Reading a Small-Residue Patch: Substitutions in a Minibinder Against an Acetobacter SDR Oxidoreductase

The target was an SDR family NAD(P)-dependent oxidoreductase from Acetobacter, and the site posed an awkward chemical problem. Much of it was a helical surface of small side chains, Ala42, Ala46, Ala48, Ala49 and Ser50, with Leu45 as the one large greasy residue. Beside it ran a loop and a strand, from Gly52 to Pro60, whose backbone offered hydrogen bonds. A binder had to fill shallow apolar ground and still satisfy a polar edge.

Target sequence: MSFPEKDSVALVTGASGGIGAAVARHLAEAGCHVILTGRQPASLLALAASLGIARTTVVPADLTDEGDRQSLARHCADRMDVLVHCAGLFLPGPADAGQNATLLEAINVTAPMALSSLCLAAVLKARGQIVFVNSTAALNPAGHAHGAYTASKRALKIAADGLRPTLRGRHVRVLNVFPGRTDTAMQQTVLDSEARTGSRIALLQPDDIARTILYCLGTPRRFELTDIVIRPENA

The binder was an 80-residue minibinder. Its first helix carried Ile15, Phe18, Met22, Glu23 and Met26 toward the target's helical surface. A loop with Val33 and Phe34 followed, and then a second helix with Ser36, Leu39 and Phe43.

Starting binder sequence: MSEEEELRELKKKFIKFFGKYMERYMKEKNIDVFTSDELEKLFDELFESFLEFYKKSGEGNLDDILEEFEDFLEKKRRRR

Predicted complex (target, then binder):
């Protein structure tokens, strides 16, 4: 039986963002019921309307708020075949940037890991899959210009890798995805902070990443794709 | 532009308006979650109403027509 199975449920965080919206669209088109979450209700509602098929639930949530995470997890307590963490924050600055580093850790690491824990029973019941959308920044050498952001993404990779062995023999897959520069609003913020502008920078499209994730979700369950790195051609 | 192409362009613009309108609706009604069935029903009702309003408004900037439509909706809601 291929992915998705009948009545599959997917939760997508950061669903109003470029990558999150593309992932949500591809999951809905594949036949999943998709729970769309994020901080901006207007964007989530517009996304749900644009999908054209009545297979979504809109749950606005601040993932740094414990109560919001608990409420969100209850909407999928029966089953969760796919959990896709697309929510993230970019802030420029060095690794020891105090409040920015704390905020980046809260949003990029603590929130996805706490939500994964809350949803784990539902994911185990579905023999499901957890996807962490990370960044090639997590794979760069130390000393990168955006040290606090890079540190948060490295921490996310470490935490996701630590989760995988706790699920050994329990039929849940954990996938890390490392996209390079992608055509999104977040990427424009990165380019502005680097004092770079213009169309000459090669960018991935959100659909490139979404199609890759959908492919990974559909692979035979007797093996596990653990890390996928995606870069623009000639980048 | 064909009638079908025009409808698609109107629908694209309306979807962005719909998202903002429904966000206010959620706050006013203290709604935390929308199922797809509820959202589709509301979208269809509002889009049909918008198409009727659009036909009466004639040609113009679509963003301005949507602002006028929003004012129209506010007047109707106050009478209910």

Every structure and binding effect here was computed, not measured, and would need confirming at the bench. Each mutant was compared with the current lead, which at first was the starting design.

1. Glycine 19 to serine, together with methionine 26 to isoleucine, was worth a look, because the pair was predicted to impair binding severely. The lead stayed. Gly19, on the binder's first helix, had only grazed the target's Ala42, Leu45 and Ala46, while Met26 had rested on Leu45 and Pro60. The model found no placement it trusted for the mutant, so no new contacts could be read. Serine's added bulk may have crowded the helix, but the two substitutions were not separated.

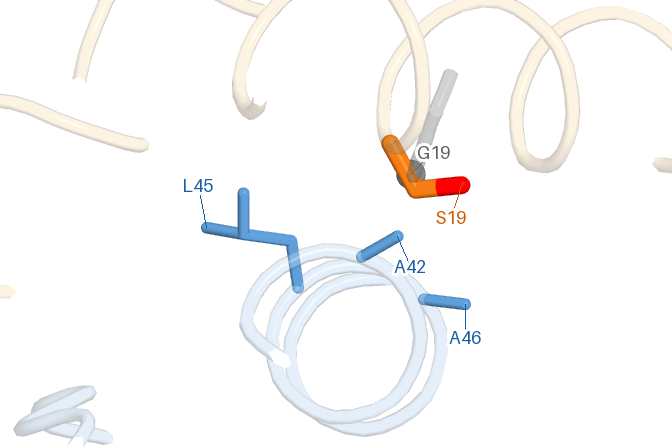
Glycine 19 to serine on the binder, near target residues Ala42, Leu45 and Ala46, with the old side chain in gray, the new one in orange and the target in blue. Dashes in these pictures mark polar contacts in a single prediction; the description keeps to bonds found in a majority of the models.

2. The glycine 19 to methionine variant was predicted to bind the target far less avidly than the current lead, and was dropped. This substitution stood alone. Gly19 was the same lightly touching position, facing Ala42, Leu45 and Ala46, and again no reliable pose emerged. A likely reason is size: a long side chain had to fit where there had been none.

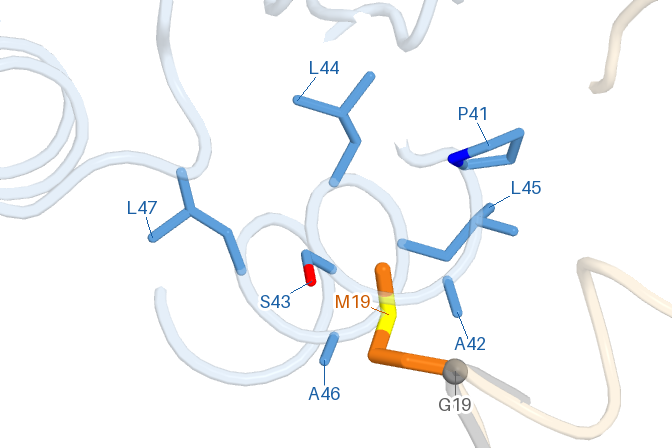
Glycine 19 to methionine, laid onto the earlier design's pose, with target residues from Pro41 to Leu47.

3. When glutamate 40 to arginine was introduced into the current lead, predicted binding to the target was improved, and the mutant became the new lead. Glu40, on the second helix, had made only slight contact with the target's Gly52, Ile53 and Ala54. Arg40 lay against Ile53, even though the hydrogen bond from the side chain of binder Ser36 to the backbone of Ala54 was lost. The longer side chain probably offered Ile53 more hydrocarbon to pack against.

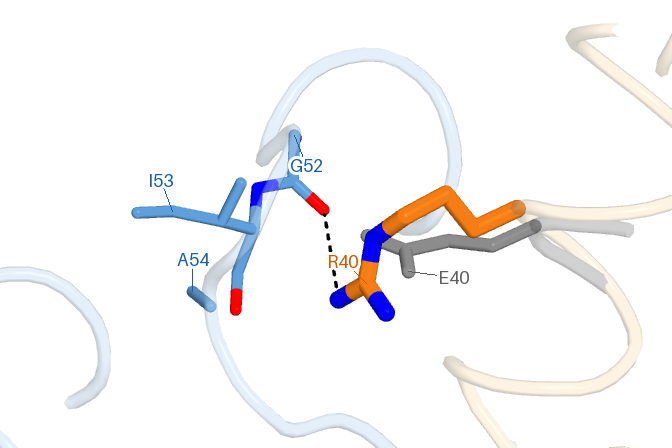
Glutamate 40 to arginine on the binder, beside target residues Gly52, Ile53 and Ala54.

4. With glutamate 23 to alanine, binding was predicted to improve, and the substitution was carried forward. Glu23, on the first helix, had packed against the target's Pro41 and Ala42, and Ala23 kept both contacts. Elsewhere, binder Leu39 and Phe43 now reached Ile53, while Ser36 gave up a side-chain hydrogen bond to the backbone of Thr56. The plausible gain was the removal of a charge from an apolar spot.

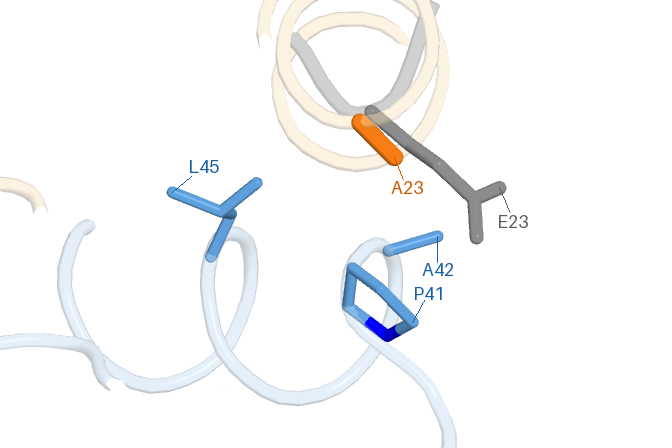
Glutamate 23 to alanine on the binder, with target residues Pro41, Ala42 and Leu45.

5. With lysine 20 to glutamate and methionine 22 to asparagine, the predicted affinity of the binder for the target stayed about where it was, so the lead was kept. Residue 20 brushed Ala42 before and after. Met22 had packed on the target's Leu45; Asn22 scarcely reached it, and binder Met26 and Leu39 lost their hold on Leu45 too. Such losses would ordinarily be expected to lower the predicted affinity, so the contacts do not explain this result.

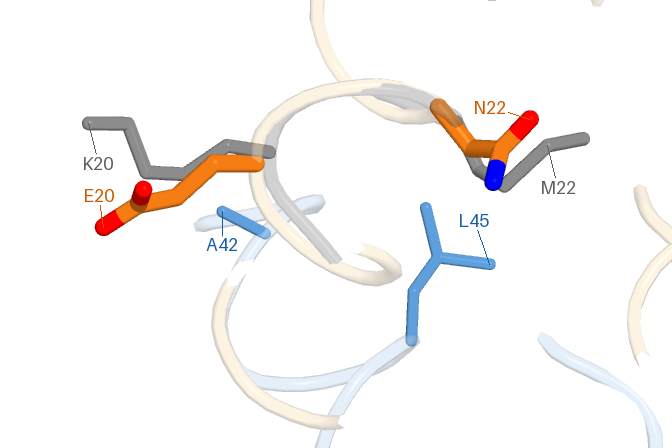
Lysine 20 to glutamate and methionine 22 to asparagine on the binder, near target residues Ala42 and Leu45.

6. Valine 33 to serine, paired with arginine 40 to isoleucine, was worth a look, because it was not predicted to move binding noticeably. The lead stayed. Ser33, in the loop, kept Val33's contacts with the target's Val59 and His75 and added a hydrogen bond to His75. Ile40 packed on Gly52 as well as Ile53. Against that, binder Leu39 and Phe43 lost Ile53. Gains and losses may simply have cancelled.

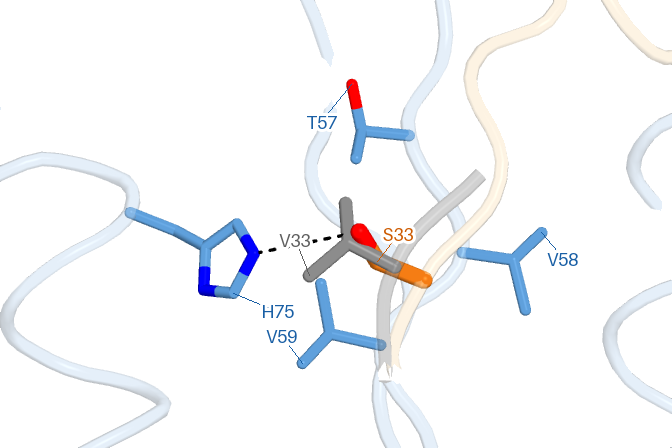
Valine 33 to serine on the binder, with target residues Thr57, Val58, Val59 and His75.

7. The isoleucine 15 to arginine, serine 36 to aspartate variant was predicted to bind the target far less avidly than the current lead, and was set aside. Ile15 had packed on the target's Ala46, Ala49 and Ser50; Ser36 had sat against Ala54 and Thr56, its backbone hydrogen-bonded to that of Thr56. No dependable pose was found for the mutant. Charge arriving at an apolar contact is a likely problem, though either substitution could have done the damage.

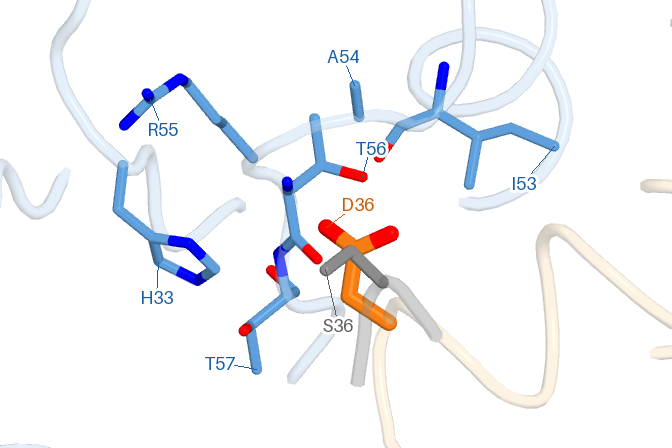
Serine 36 to aspartate, laid onto the earlier design's pose, with target residues His33 and Ile53 to Thr57.

8. When methionine 26 to glutamate and arginine 40 to alanine were introduced into the current lead, predicted binding to the target was greatly weakened, and the lead stood. Met26 had covered the target's Leu45 and Pro60, and Arg40 had packed on Ile53. The mutant gave no trustworthy pose. A negative charge facing Leu45 and Pro60 is a reasonable suspect, but the loss of arginine's reach could have contributed.

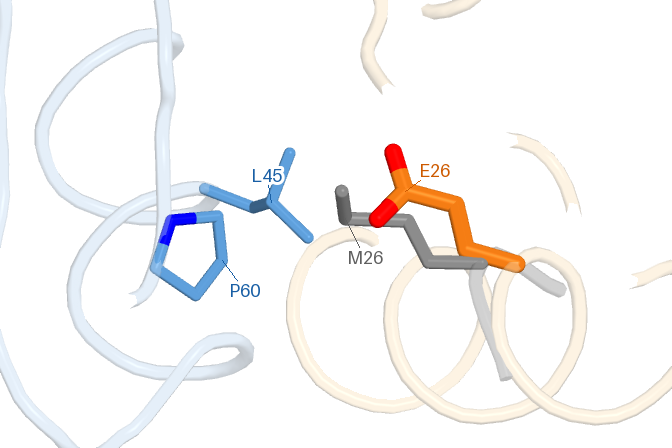
Methionine 26 to glutamate, laid onto the earlier design's pose, near target residues Leu45 and Pro60.

9. With methionine 26 to phenylalanine and threonine 35 to tryptophan, binding was predicted to weaken greatly, and neither was kept. Trp35, in the loop, packed on the target's Thr57, where Thr35 had made only glancing contact with Thr56 and Thr57. Phe26, however, held no lasting contact, and binder Met22 lost Leu45. The bulky rings may have fitted poorly, but the pair cannot be untangled.

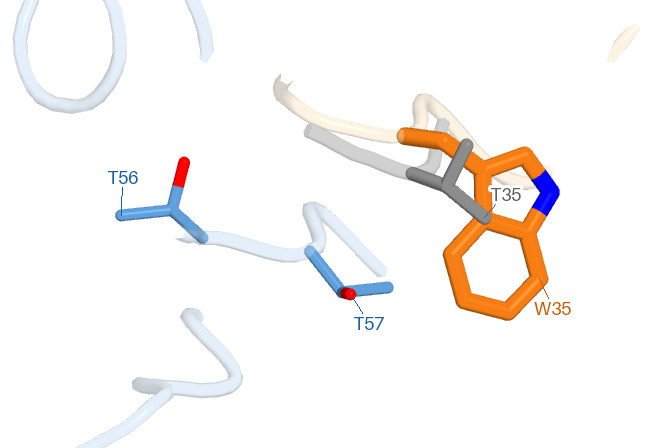
Threonine 35 to tryptophan on the binder, beside target residues Thr56 and Thr57.

10. With lysine 20 to arginine and phenylalanine 34 to methionine, the predicted affinity of the binder for the target rose, and the mutant became the new lead. Arg20 still just brushed Ala42. Met34, in the loop, kept both the packing on the target's Leu45 and the backbone-to-backbone hydrogen bond with Val58. The visible gain was elsewhere: the side chain of binder Ser36 again hydrogen-bonded to the backbone of Thr56. That may have helped, but the contacts do not say which substitution mattered.

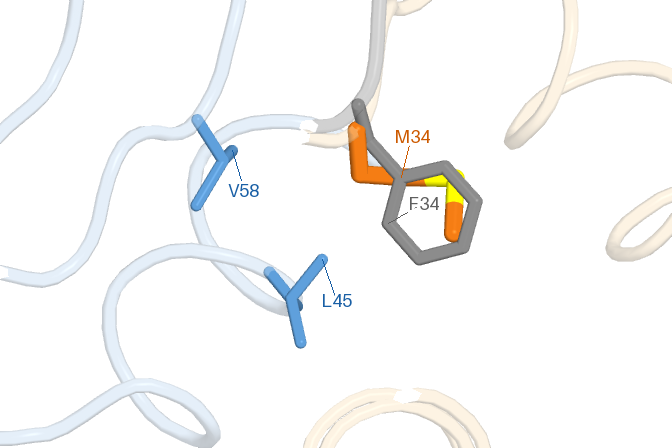
Phenylalanine 34 to methionine on the binder, with target residues Leu45 and Val58.

11. Lysine 16 to glutamine, with phenylalanine 18 to tryptophan, was worth a look, because it was predicted to impair binding. The lead was unchanged. Gln16 gained a faint touch on the target's Ala46, but Trp18 only skimmed Leu45 and Ala49, where Phe18 had packed firmly on Ala49. Binder Met34 and Leu39 also lost Leu45. The larger ring was perhaps too big for the space.

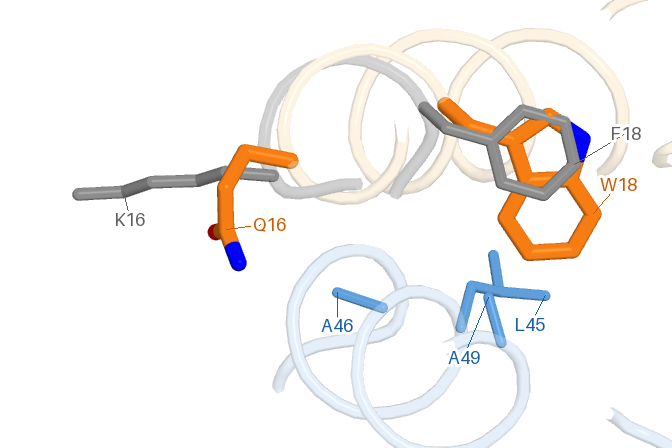
Lysine 16 to glutamine and phenylalanine 18 to tryptophan on the binder, near target residues Leu45, Ala46 and Ala49.

12. The isoleucine 15 to alanine, valine 33 to asparagine variant was predicted to bind the target far less avidly than the current lead, and went no further. Ile15 had packed on the target's Ala46 and Ser50, and Val33 on Val59 and His75. No reliable pose remained to compare. Alanine offers much less apolar surface than isoleucine, which may have contributed, but the asparagine cannot be cleared.

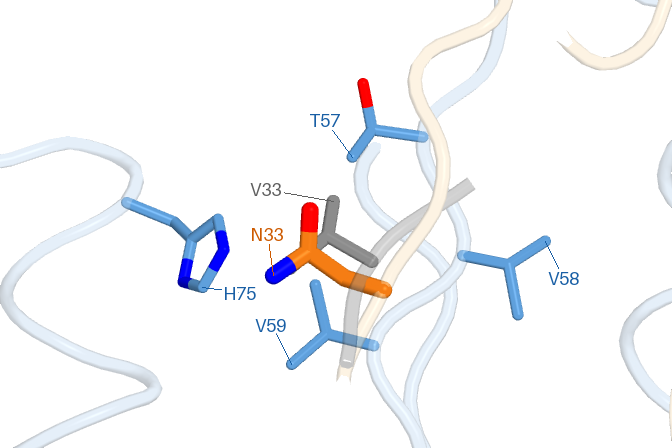
Valine 33 to asparagine on the binder, with target residues Thr57, Val58, Val59 and His75.

13. When isoleucine 15 to methionine and arginine 20 to proline were introduced into the current lead, predicted binding to the target was greatly weakened, and the lead held. Met15 still packed, now on the target's Ala49 and Ser50, and Pro20 packed on Ala42. The contacts alone would not foretell so large a loss. Proline is a poor fit in the middle of a helix, so the first helix may itself have suffered.

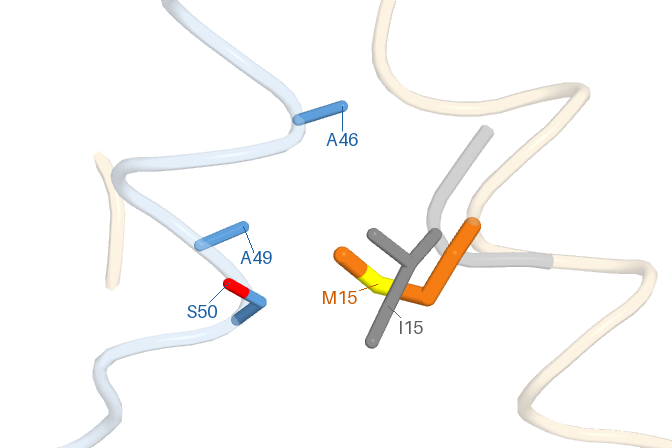
Isoleucine 15 to methionine on the binder, with target residues Ala46, Ala49 and Ser50.

14. With phenylalanine 18 to leucine, binding was predicted to weaken, and the substitution was not adopted. It was made alone, so the effect belongs to this position. Phe18 had packed on the target's Ala49; Leu18 made only a slight touch there. Leucine, smaller and without an aromatic ring, probably left that contact underfilled.

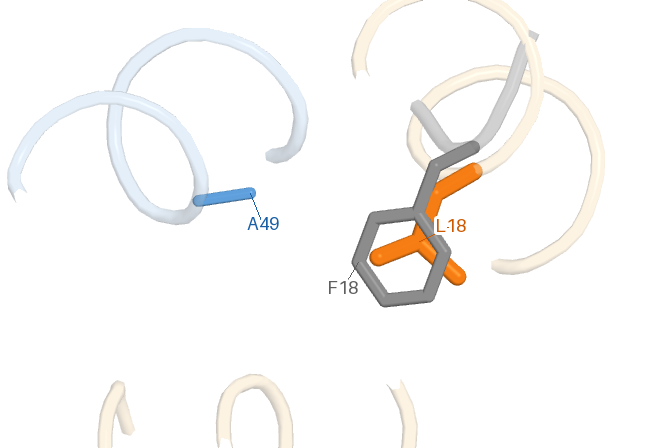
Phenylalanine 18 to leucine on the binder, facing target residue Ala49.

15. With leucine 39 to alanine and phenylalanine 43 to glycine, the predicted affinity of the binder for the target fell steeply, and the lead stayed. Both residues sat on the second helix, Leu39 against the target's Leu45 and Phe43 against Ala49. Neither replacement kept a lasting contact. The likely cause was the loss of apolar bulk, shared between the two in unknown proportion.

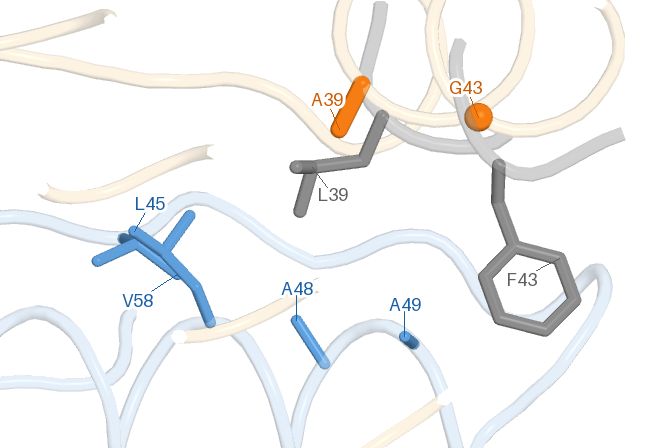
Leucine 39 to alanine and phenylalanine 43 to glycine on the binder, with target residues Leu45, Ala48, Ala49 and Val58.

16. Aspartate 32 to serine, joined with leucine 39 to phenylalanine, was worth a look, because it was predicted to improve binding to the target. The mutant became the new lead. Ser32 kept the same light contacts with the target's Val58, Val59 and Pro60. Phe39 moved its packing from Leu45 to Ala48 and Ala49, and binder Thr35 now packed on Thr57. The larger aromatic side chain may have covered the small alanines better, though the serine came with it.

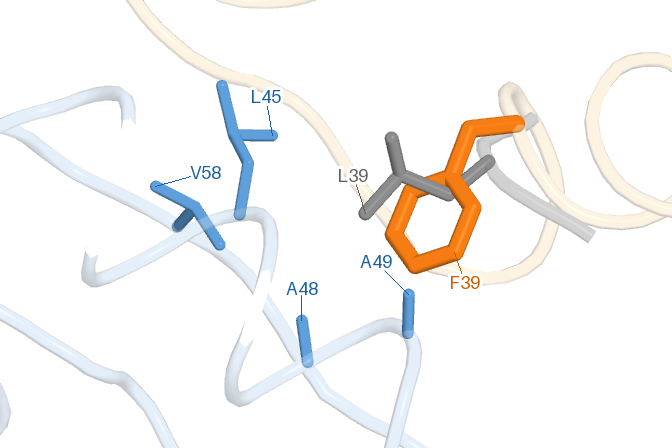
Leucine 39 to phenylalanine on the binder, with target residues Leu45, Ala48, Ala49 and Val58.

That last mutant was the best design overall, predicted to bind much more strongly than the starting one. It carried Arg20, Ala23, Ser32, Met34, Phe39 and Arg40.

Final binder sequence: MSEEEELRELKKKFIKFFGRYMARYMKEKNISVMTSDEFRKLFDELFESFLEFYKKSGEGNLDDILEEFEDFLEKKRRRR

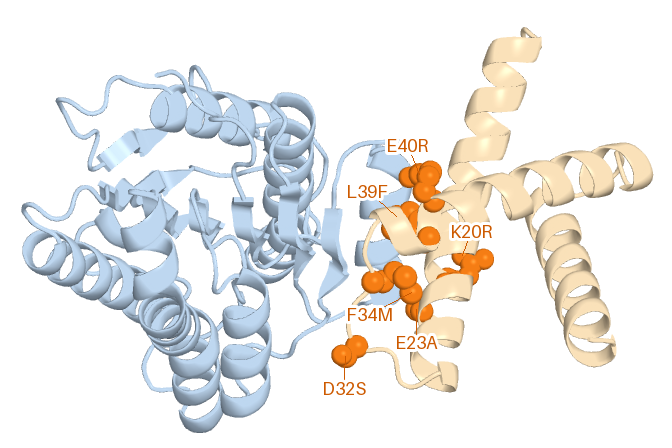
The whole final complex, with the target in pale blue, the binder in pale orange and the side chains that differ from the start as orange spheres.

So what did this target want from a binder? The predictions favored apolar side chains over its small-residue patch. At position 18, phenylalanine looked best: leucine alone was predicted to bind less well, and so was tryptophan, tried in a pair. Position 39 appeared to reward phenylalanine, though serine 32 arrived with it, and stripping bulk from 39 and 43 together was costly in the model. Ile15 and Met26 were best left alone, since every mutant that changed either one was predicted to fare far worse, always with a partner substitution. Position 19 favored glycine; methionine alone was enough to spoil the prediction.

At the edges, alanine 23 was predicted to suit Pro41 and Ala42 better than glutamate. Position 40 favored arginine over glutamate, and in the final model Arg40 also hydrogen-bonded to the backbone of Gly52. Isoleucine seemed tolerable there, though it was tried only beside serine 33. Ser36 was worth keeping: in the final model its side chain hydrogen-bonded to the backbone of Ala54 and Thr56. Methionine served well at 34, where the backbone hydrogen bond with Val58 persisted, though it came in together with arginine 20.

What the predictions advised against was charge facing the apolar patch, bulk at glycine 19, and proline within the first helix. The last of these, like the charge at 15 and 26, was seen only in combination and remains a suspicion.